# Binder design against an Invasion associated locus B family protein

The target is an Invasion associated locus B family protein from Acetobacteraceae.

Target sequence: MKRLLPVLALALVSLAQVPEASAQNRAAGGPQRLGSFGSWTAATHQESGGKVCYAFTRAAKSEGGGSRQNVMLTVTQRPQGRDQVAASLGYAFRRENNRDAEITGAVGSNELRFYGVQNNAFAQEGSAAVAAFKAGRDLVIKGPGPQGKGATTDTFSLSGFSAAYEAISKECPPRR

Starting binder: DSDEEREADHRAFQRLLRRIDAGEFSGNPFVQIFAMNFIPAYINGDYEFAREALRSLQAEIAQ

Backbone model:
């Protein structure tokens, strides 16, 4: 005669873990924001040649040239190109003597030179511009104005630039 | 890229640049950023990067 002993099963209450919604494993086709740092935004974008990162800000003040759009300062980091510093002043630069326009910026007493191609001013020495931006408060760019008629002055805040630059340099490190 | 494709890319970019300068996309900073990427790539002869910037610009405008 077999005696069955009742096995007392301890019911373990399993806590149902509600998975926290991970906001994003979704690949976006466009740029992704890395963060905001004062007036600066850091962002990244995947291209076929590799990841590209941007630190950018809009002008804090724009004077002259009438109503202007897209007055921006951008630093771009690519695998093949570091510290590309560019500004849009919202107008096309005139060529003189078949040469690109020369535009002058200042960070305090530190003079920076830009060359104008179409609607953009590019820093002649990007790494020197980045160093000046880390050390200063404002970049002031003076341009010849639309069609060279009436100078423009655009002021970009450098508040938060160093943090934004660190974010893009970490996200888009240089090639070995 | 053939010379014809490069010229077509440049013309397409110039048409978009005029619309950007007119303020059509002023609420989207990435439109201007991608436009800024085209210019140095094109003048430095990096035509595959220039085309990629143009495609990114077109895609951003289309959204």
């Amino acid at each position: 005669m077999k005696r069955l002993l009742p096995v007392l099963a301890l019911a373990l209450v399993s806590l149902a873990q509600v998975p926290e919604a991970s906001a994003q494993n979704r690949a976006a086709g466009g740029p992704q924001r890395l963060g905001s740092f004062g007036s600066w935004t850091a962002a990244t974008h995947q291209e076929s040649g590799g990841k590209v990162c941007y630190a950018f800000t809009r002008a804090a003040k724009s004077e002259g040239g009438g109503s202007r759009q897209n007055v921006m300062l951008t630093v771009t980091q690519r695998p093949q190109g570091r510290d590309q510093v560019a500004a849009s002043l919202g107008y096309a630069f005139r060529r003189e003597n078949n040469r690109d326009a020369e535009i002058t910026g200042a960070v305090g007493s530190n003079e920076l030179r830009f060359y104008g191609v179409q609607n953009n001013a590019f820093a002649q020495e990007g790494s020197a511009a980045v160093a000046a931006f880390k050390a200063g408060r404002d970049l002031v760019i003076k341009g010849p104005g639309p069609q060279g008629k009436g100078a423009t002055t655009d002021t970009f805040s450098l508040s938060g630039f160093s943090a934004a630059y660190e974010a893009i340099s970490k996200e888009c490190p240089p090639r070995r | 890229d053939s010379d014809e494709e490069r010229e077509a890319d440049h013309r397409a970019f110039q048409r978009l640049l005029r619309r950007i300068d007119a303020g059509e996309f002023s609420g989207n900073p990435f439109v201007q950023i991608f436009a800024m990427n085209f210019i140095p790539a094109y003048i430095n002869g990096d035509y595959e990067f220039a085309r990629e910037a143009l495609r990114s610009l077109q895609a951003e405008i289309a959204q």

Every structure here, and every gain, loss or neutral effect, is a computational estimate rather than a measurement.

## Step 1

What does I33W/N37F, in the binder's second helix, do to the starting design?

Prediction: The variant ranks worse and is set aside. Originally, I33 rests against target Y54, F56 and M72, while N37 hydrogen-bonds to target Y54 and R78. The variant cannot be placed reliably. Tryptophan may be too bulky, and phenylalanine cannot make those hydrogen bonds, but the two effects are not separated.

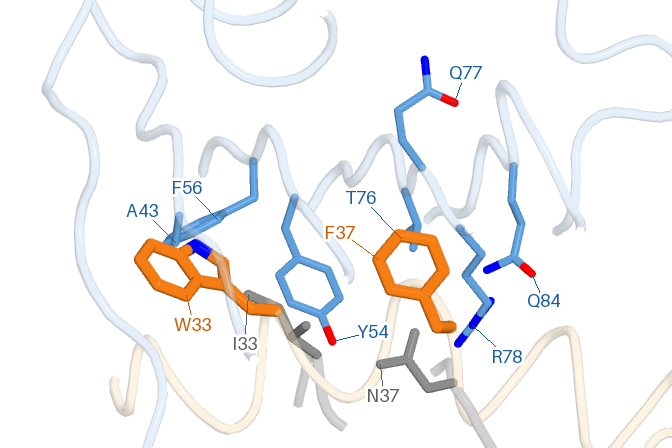
I33W/N37F overlaid on the earlier pose near target Y54, F56 and R78, with old side chains gray, new ones orange and target residues blue. These views use one predicted model apiece and draw its polar contacts as dashes; the description keeps to bonds found in a majority of the models.

## Step 2

How does the starting design respond to N37D/I39T/N44H?

Prediction: Predicted binding is greatly improved, and all three mutations are kept. Binder D37 preserves the hydrogen bond to target Y54 and forms a salt bridge with R78, despite the like charge of nearby E47. Position 39 trades isoleucine's contacts with target V117, N120 and F122 for a hydrogen bond from threonine to Q118. Position 44 has no steady contact before or after. The new polar pairings plausibly help, though no mutation is tested alone.

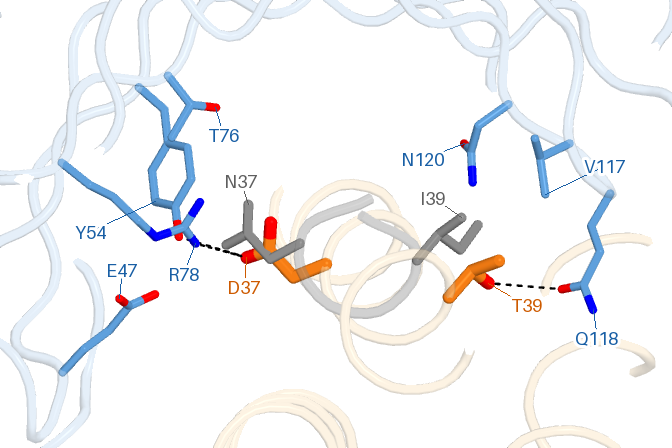
N37D and I39T with target E47, Y54, R78, V117 and Q118.

## Step 3

What follows from adding G27A/F30A/E52D to the best design so far?

Prediction: The variant ranks far worse and is dropped. No dependable binding mode emerges. Alanine removes the binder's F30 ring from target P31, R33, A43 and F56, while aspartate shortens E52, which hydrogen-bonds to target S48. Binder G27 has no steady contact, but its flexibility may matter to the loop. Any of these could contribute.

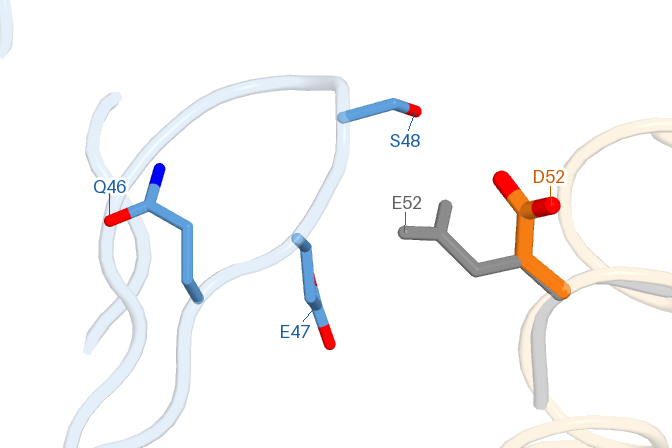
E52D overlaid on the earlier pose beside target Q46, E47 and S48.

## Step 4

How does F30Y/Q32N, early in the second helix, fare?

Prediction: This pair is predicted to impair binding severely and is discarded. The variant's position on the target is uncertain. Tyrosine adds a hydroxyl to a ring in largely nonpolar surroundings, and asparagine may fall short of target N70, M72 and S88, which binder Q32 reaches.

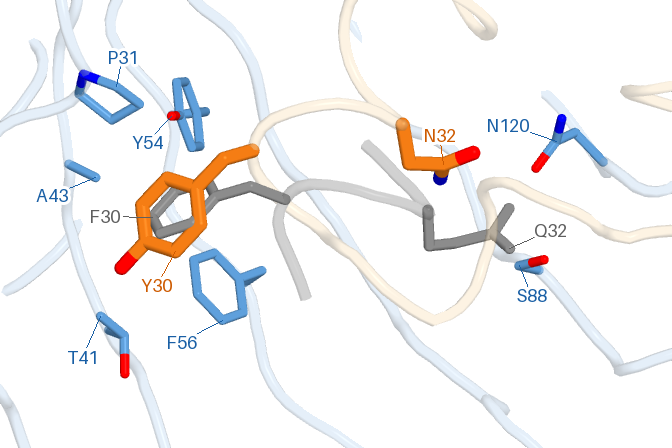
F30Y/Q32N with target P31, A43, F56, S88 and N120.

## Step 5

What does F30H do by itself?

Prediction: Predicted binding is sharply reduced, so F30 stays. Again the binder has no reliable placement, and this time a single mutation is responsible. A smaller, more polar ring is probably a poor match for the hydrophobic patch formed by target P31, A43 and F56.

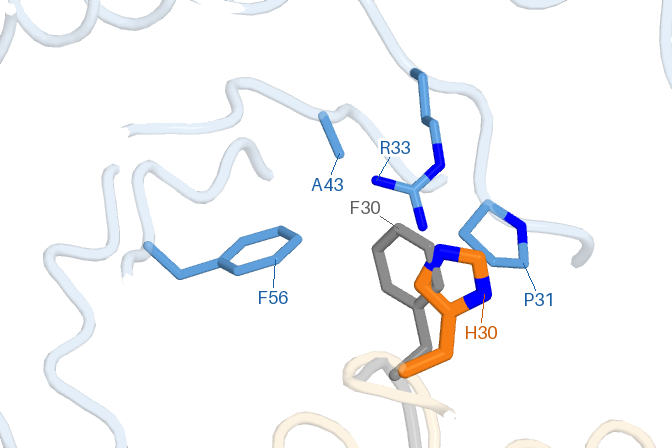
F30H overlaid on the earlier pose among target P31, R33, A43 and F56.

## Step 6

What is the effect of F34Y/P40M, both in the second helix?

Prediction: The pair is predicted to stabilize the complex and joins the best design so far. Binder Y34 stays against target H45 but loses P31, while M40 meets target F122 as proline did. Elsewhere, binder L17, D21 and S26 gain contact with target Q118, N119 and Q69, respectively, and some other contacts fade. Methionine may suit the helix better, since proline lacks a backbone hydrogen-bond donor, but this comparison cannot divide the credit.

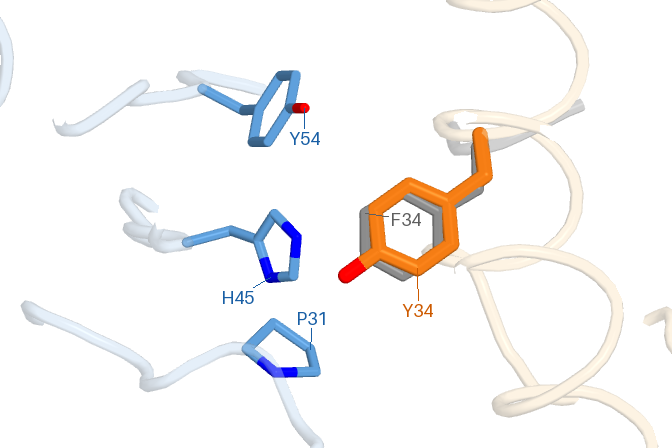
F34Y with target P31, H45 and Y54.

## Step 7

How does F13N/Y34W compare with the best design so far?

Prediction: It ranks worse and is not kept. Binder W34 touches target P31 as well as H45 and hydrogen-bonds to Y54, so its own contacts do not explain the decline. In the first helix, N13 gives up phenylalanine's faint contact with target Q118. Losing that ring might also weaken the binder's fold.

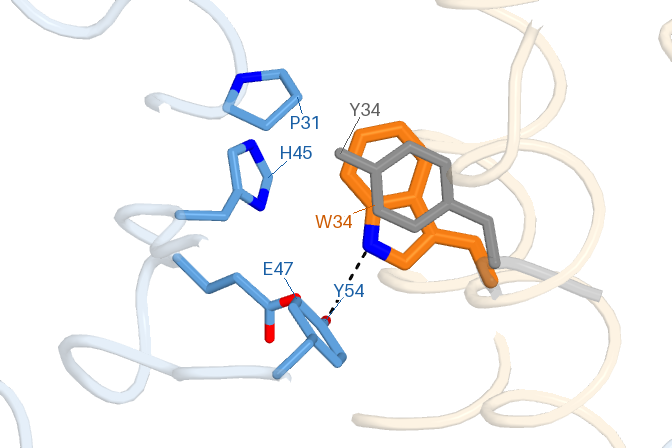
Y34W with target P31, H45, E47 and Y54.

## Step 8

What happens with L17A/F30Y?

Prediction: Predicted binding is reduced, and both mutations are dropped. Binder Y30 keeps phenylalanine's contacts with target P31, A43 and F56, whereas A17 no longer reaches target Q118. Binder Q32 gains a hydrogen bond to target S88 but loses those to N119 and N120. A looser hold on this target loop may be the cost, although the added hydroxyl could also matter.

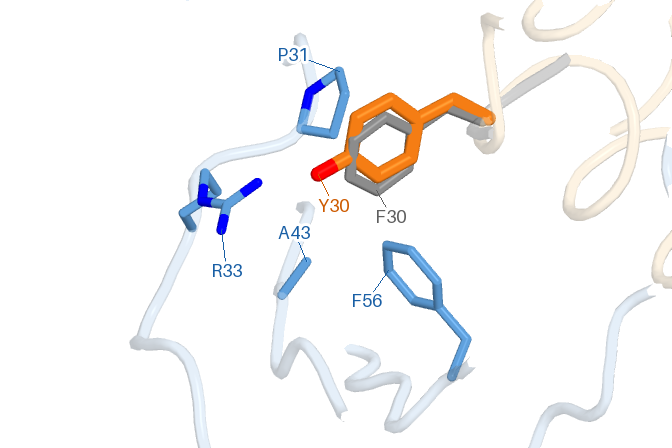
F30Y with target P31, R33, A43 and F56.

## Step 9

What does M36F, in the middle of the second helix, change?

Prediction: It is predicted to destabilize the complex greatly, so M36 remains. Methionine lies among target Y54, T74, A86, N120 and F122. Phenylalanine picks up A87 and S88 but loses Y54 and F122, and binder T39 switches its hydrogen bond from target Q118 to N120. A flexible chain appears to fit here better than a rigid ring.

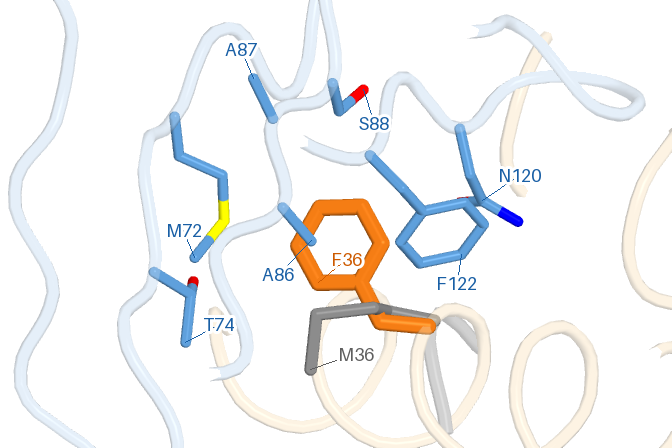
M36F with target T74, A86, A87, S88, N120 and F122.

## Step 10

What comes of Y34F, which restores the starting residue?

Prediction: Predicted binding is improved, and this becomes the best design so far. Binder F34 regains target P31 while keeping H45, suggesting that the site prefers a ring without a hydroxyl. The design now differs from that of step 2 only by P40M, so the gain in step 6 can be traced to the methionine.

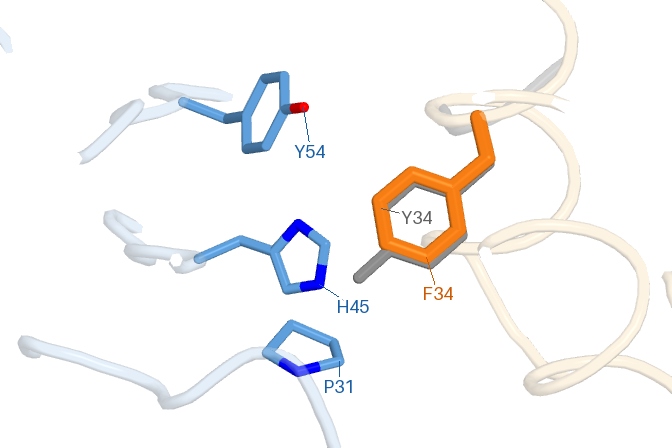
Y34F with target P31, H45 and Y54.

## Step 11

How does the second helix respond to Q32P/M36W/I43Y?

Prediction: The combination ranks worse and is set aside. Binder P32 loses contact with target S88 and the hydrogen bonds to N119 and N120. W36 retains A86 and N120 but loses Y54, T74 and F122. Y43 keeps target V117, adds Y115 and hydrogen-bonds to D100. Those gains at the edge apparently fail to offset the central losses.

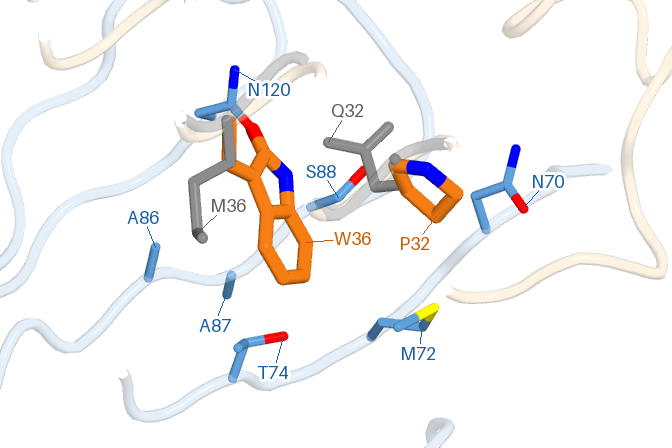
Q32P and M36W with target N70, M72, A86, S88 and N120.

## Step 12

What is the result of F34P?

Prediction: The mutation is predicted to impair binding heavily and is discarded. The model finds no convincing arrangement for the complex. Proline removes the ring lying against target P31 and H45, and probably also distorts the binder's main contact helix.

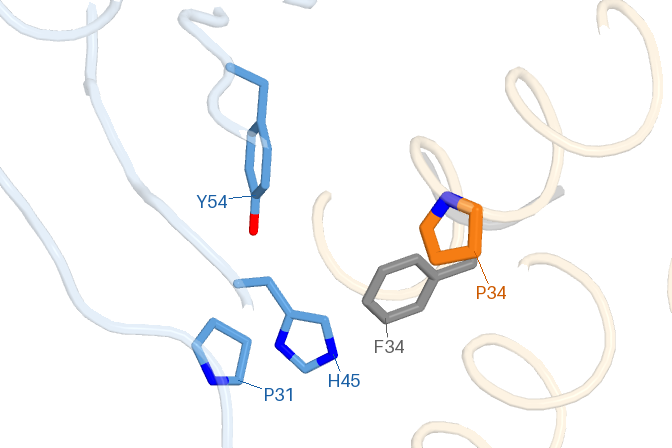
F34P with target P31, H45 and Y54.

## Step 13

Where does F30Y/M36S leave the design?

Prediction: It ranks far worse, and neither mutation is kept. Binder Y30 again preserves the ring's contacts, but S36 only grazes target A86, N120 and F122 and no longer reaches Y54 or T74. Serine probably leaves methionine's space unfilled. F30Y is never tested alone, so its share is unknown.

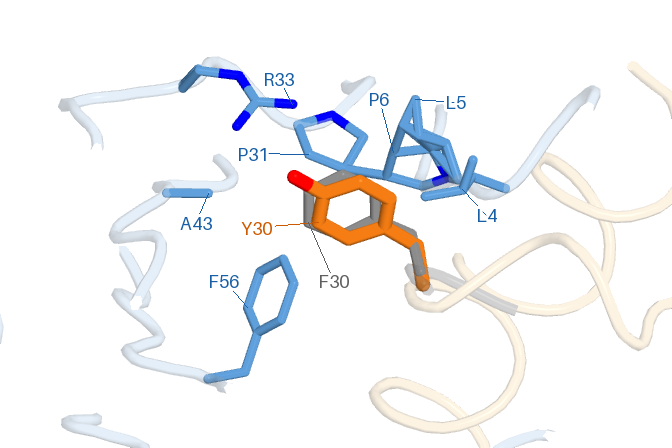
F30Y with target P31, R33, A43 and F56.

## Step 14

What does D37E, which lengthens the side chain and keeps its charge, do?

Prediction: Predicted binding is reduced, so D37 stays. Glutamate keeps the hydrogen bond to target Y54 and the salt bridge with R78, and is likewise close to E47. However, binder F49 loses contact with target E47 and R78. The extra length may disturb this cluster even though the charge pairing survives.

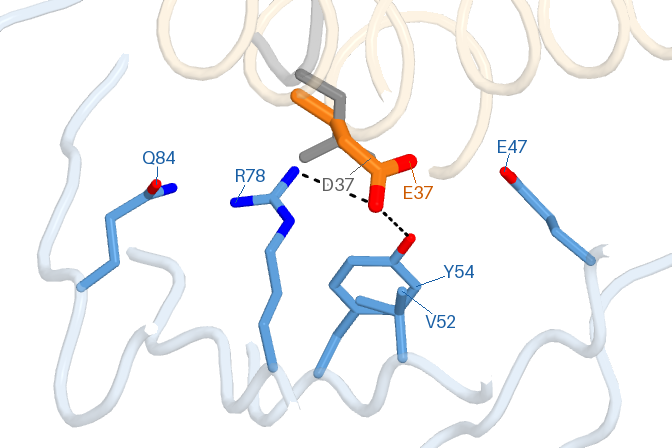
D37E with target E47, Y54 and R78.

## Step 15

How does I20L/P29M/D37S perform?

Prediction: These mutations are predicted to destabilize the complex substantially and are dropped. Binder S37 hydrogen-bonds to target R78 but gives up the salt bridge and Y54. Position 20 loses its backbone hydrogen bond to target N70. M29 adds target R58 to proline's contacts with F56 and M72, while binder S26 loses its backbone hydrogen bond to R58. The damage may be spread across these polar anchors.

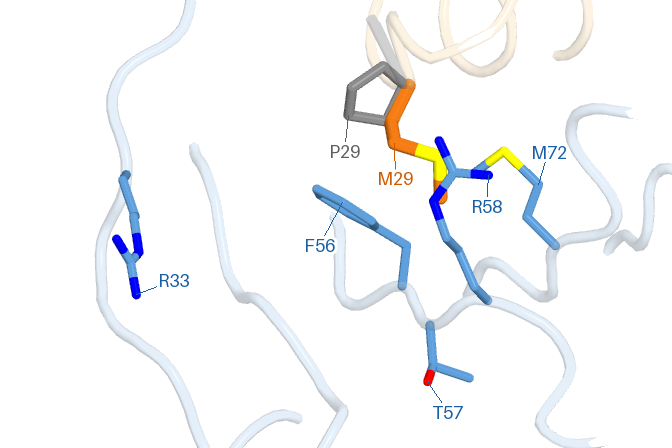
P29M with target F56, R58 and M72.

## Step 16

What is the effect of N28D, in the loop before the second helix?

Prediction: Predicted binding is essentially unchanged, and N28 is retained. Both residues merely brush target R58. Aspartate forms no salt bridge with it, which probably explains why the added charge brings no clear benefit.

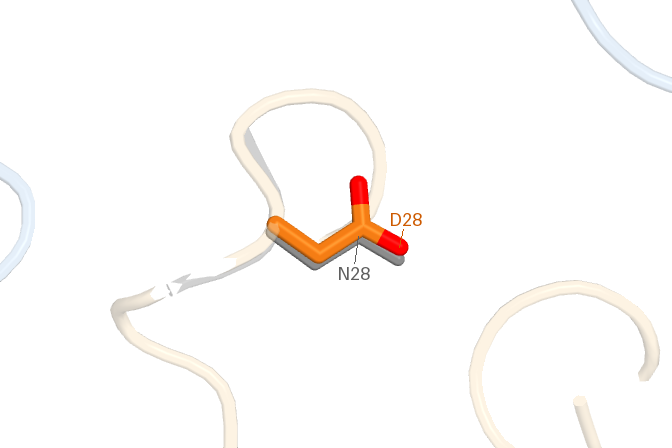
N28D, with no target residue close enough to be drawn.

## Step 17

What happens when L17F/Q32M/F49Y alters each of the binder's helices?

Prediction: The variant ranks worse and is not adopted. Binder M32 still meets target N70 and M72, but loses S88 and glutamine's hydrogen bonds to N119 and N120. F17 contacts target N119 instead of Q118, and Y49 loses target R78 and only skims E47. Losing the amide at position 32 is one plausible cause among several.

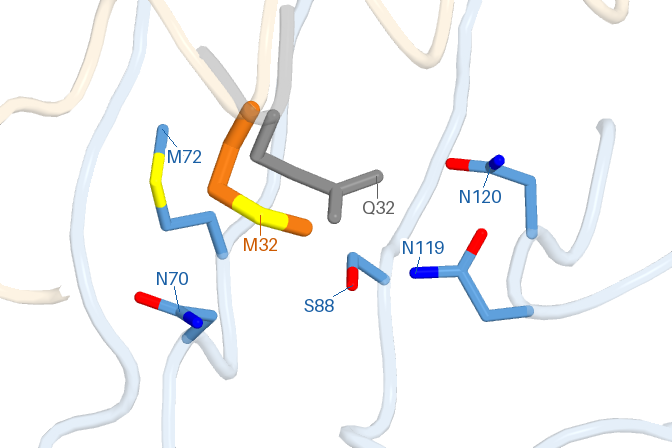
Q32M with target N70, M72, S88, N119 and N120.

## Step 18

How does P29V/I33M, which keeps both positions nonpolar, fare?

Prediction: The pair is predicted to impair binding and is set aside. Both new residues keep their predecessors' partners: target F56 and M72, plus Y54 for position 33. Elsewhere, binder I20 and S26 lose their backbone hydrogen bonds to target N70 and R58, and binder F30 loses target F56. The altered shapes may shift how the helix sits.

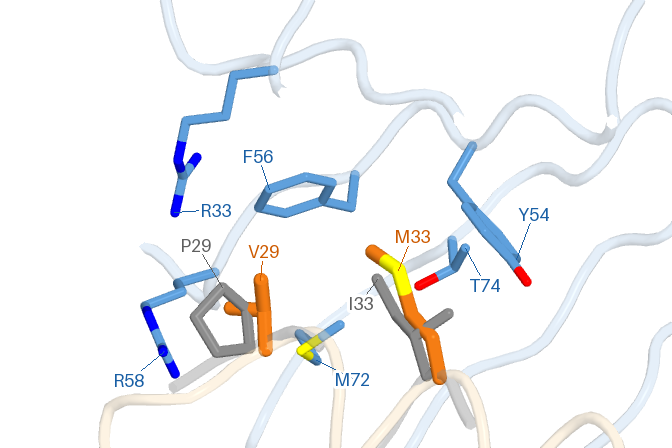
P29V/I33M with target Y54, F56, R58 and M72.

## What this target wants from a binder

The overall best design comes from step 10 and carries N37D/I39T/P40M/N44H. It ranks far better than the start, and its predicted interface is confident.

Final binder: DSDEEREADHRAFQRLLRRIDAGEFSGNPFVQIFAMDFTMAYIHGDYEFAREALRSLQAEIAQ

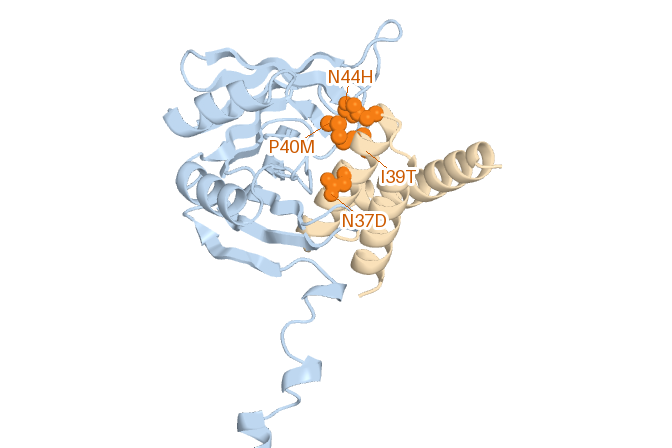
The final complex, with the target pale blue, the binder pale orange and side chains that differ from the start as orange spheres.

The binder's second helix carries most of the interface. The predictions favor phenylalanine at position 30, against target P31, A43 and F56, and at 34, against P31 and H45. They favor methionine at 36, between target Y54 and F122, and at 40, beside Q84 and F122. Binder P29 and I33 cover target F56 and M72, though their replacements are tested only in combinations.

Among polar groups, the predictions favor a short acid at 37, pairing with target R78 and Y54. The best design also uses Q32 to hydrogen-bond to target N119 and N120, and T39 to Q118, but neither is tested alone. Hydrogen bonds from the binder's I20 and S26 backbones, and from Q14, D21 and E52, flank this core.

The predictions argue against histidine at 30, tyrosine or proline at 34, phenylalanine at 36 and a longer acid at 37. Every combination that replaces Q32, or puts serine or tryptophan at 36, also ranks worse. Fit appears to matter more here than added bulk or extra contacts.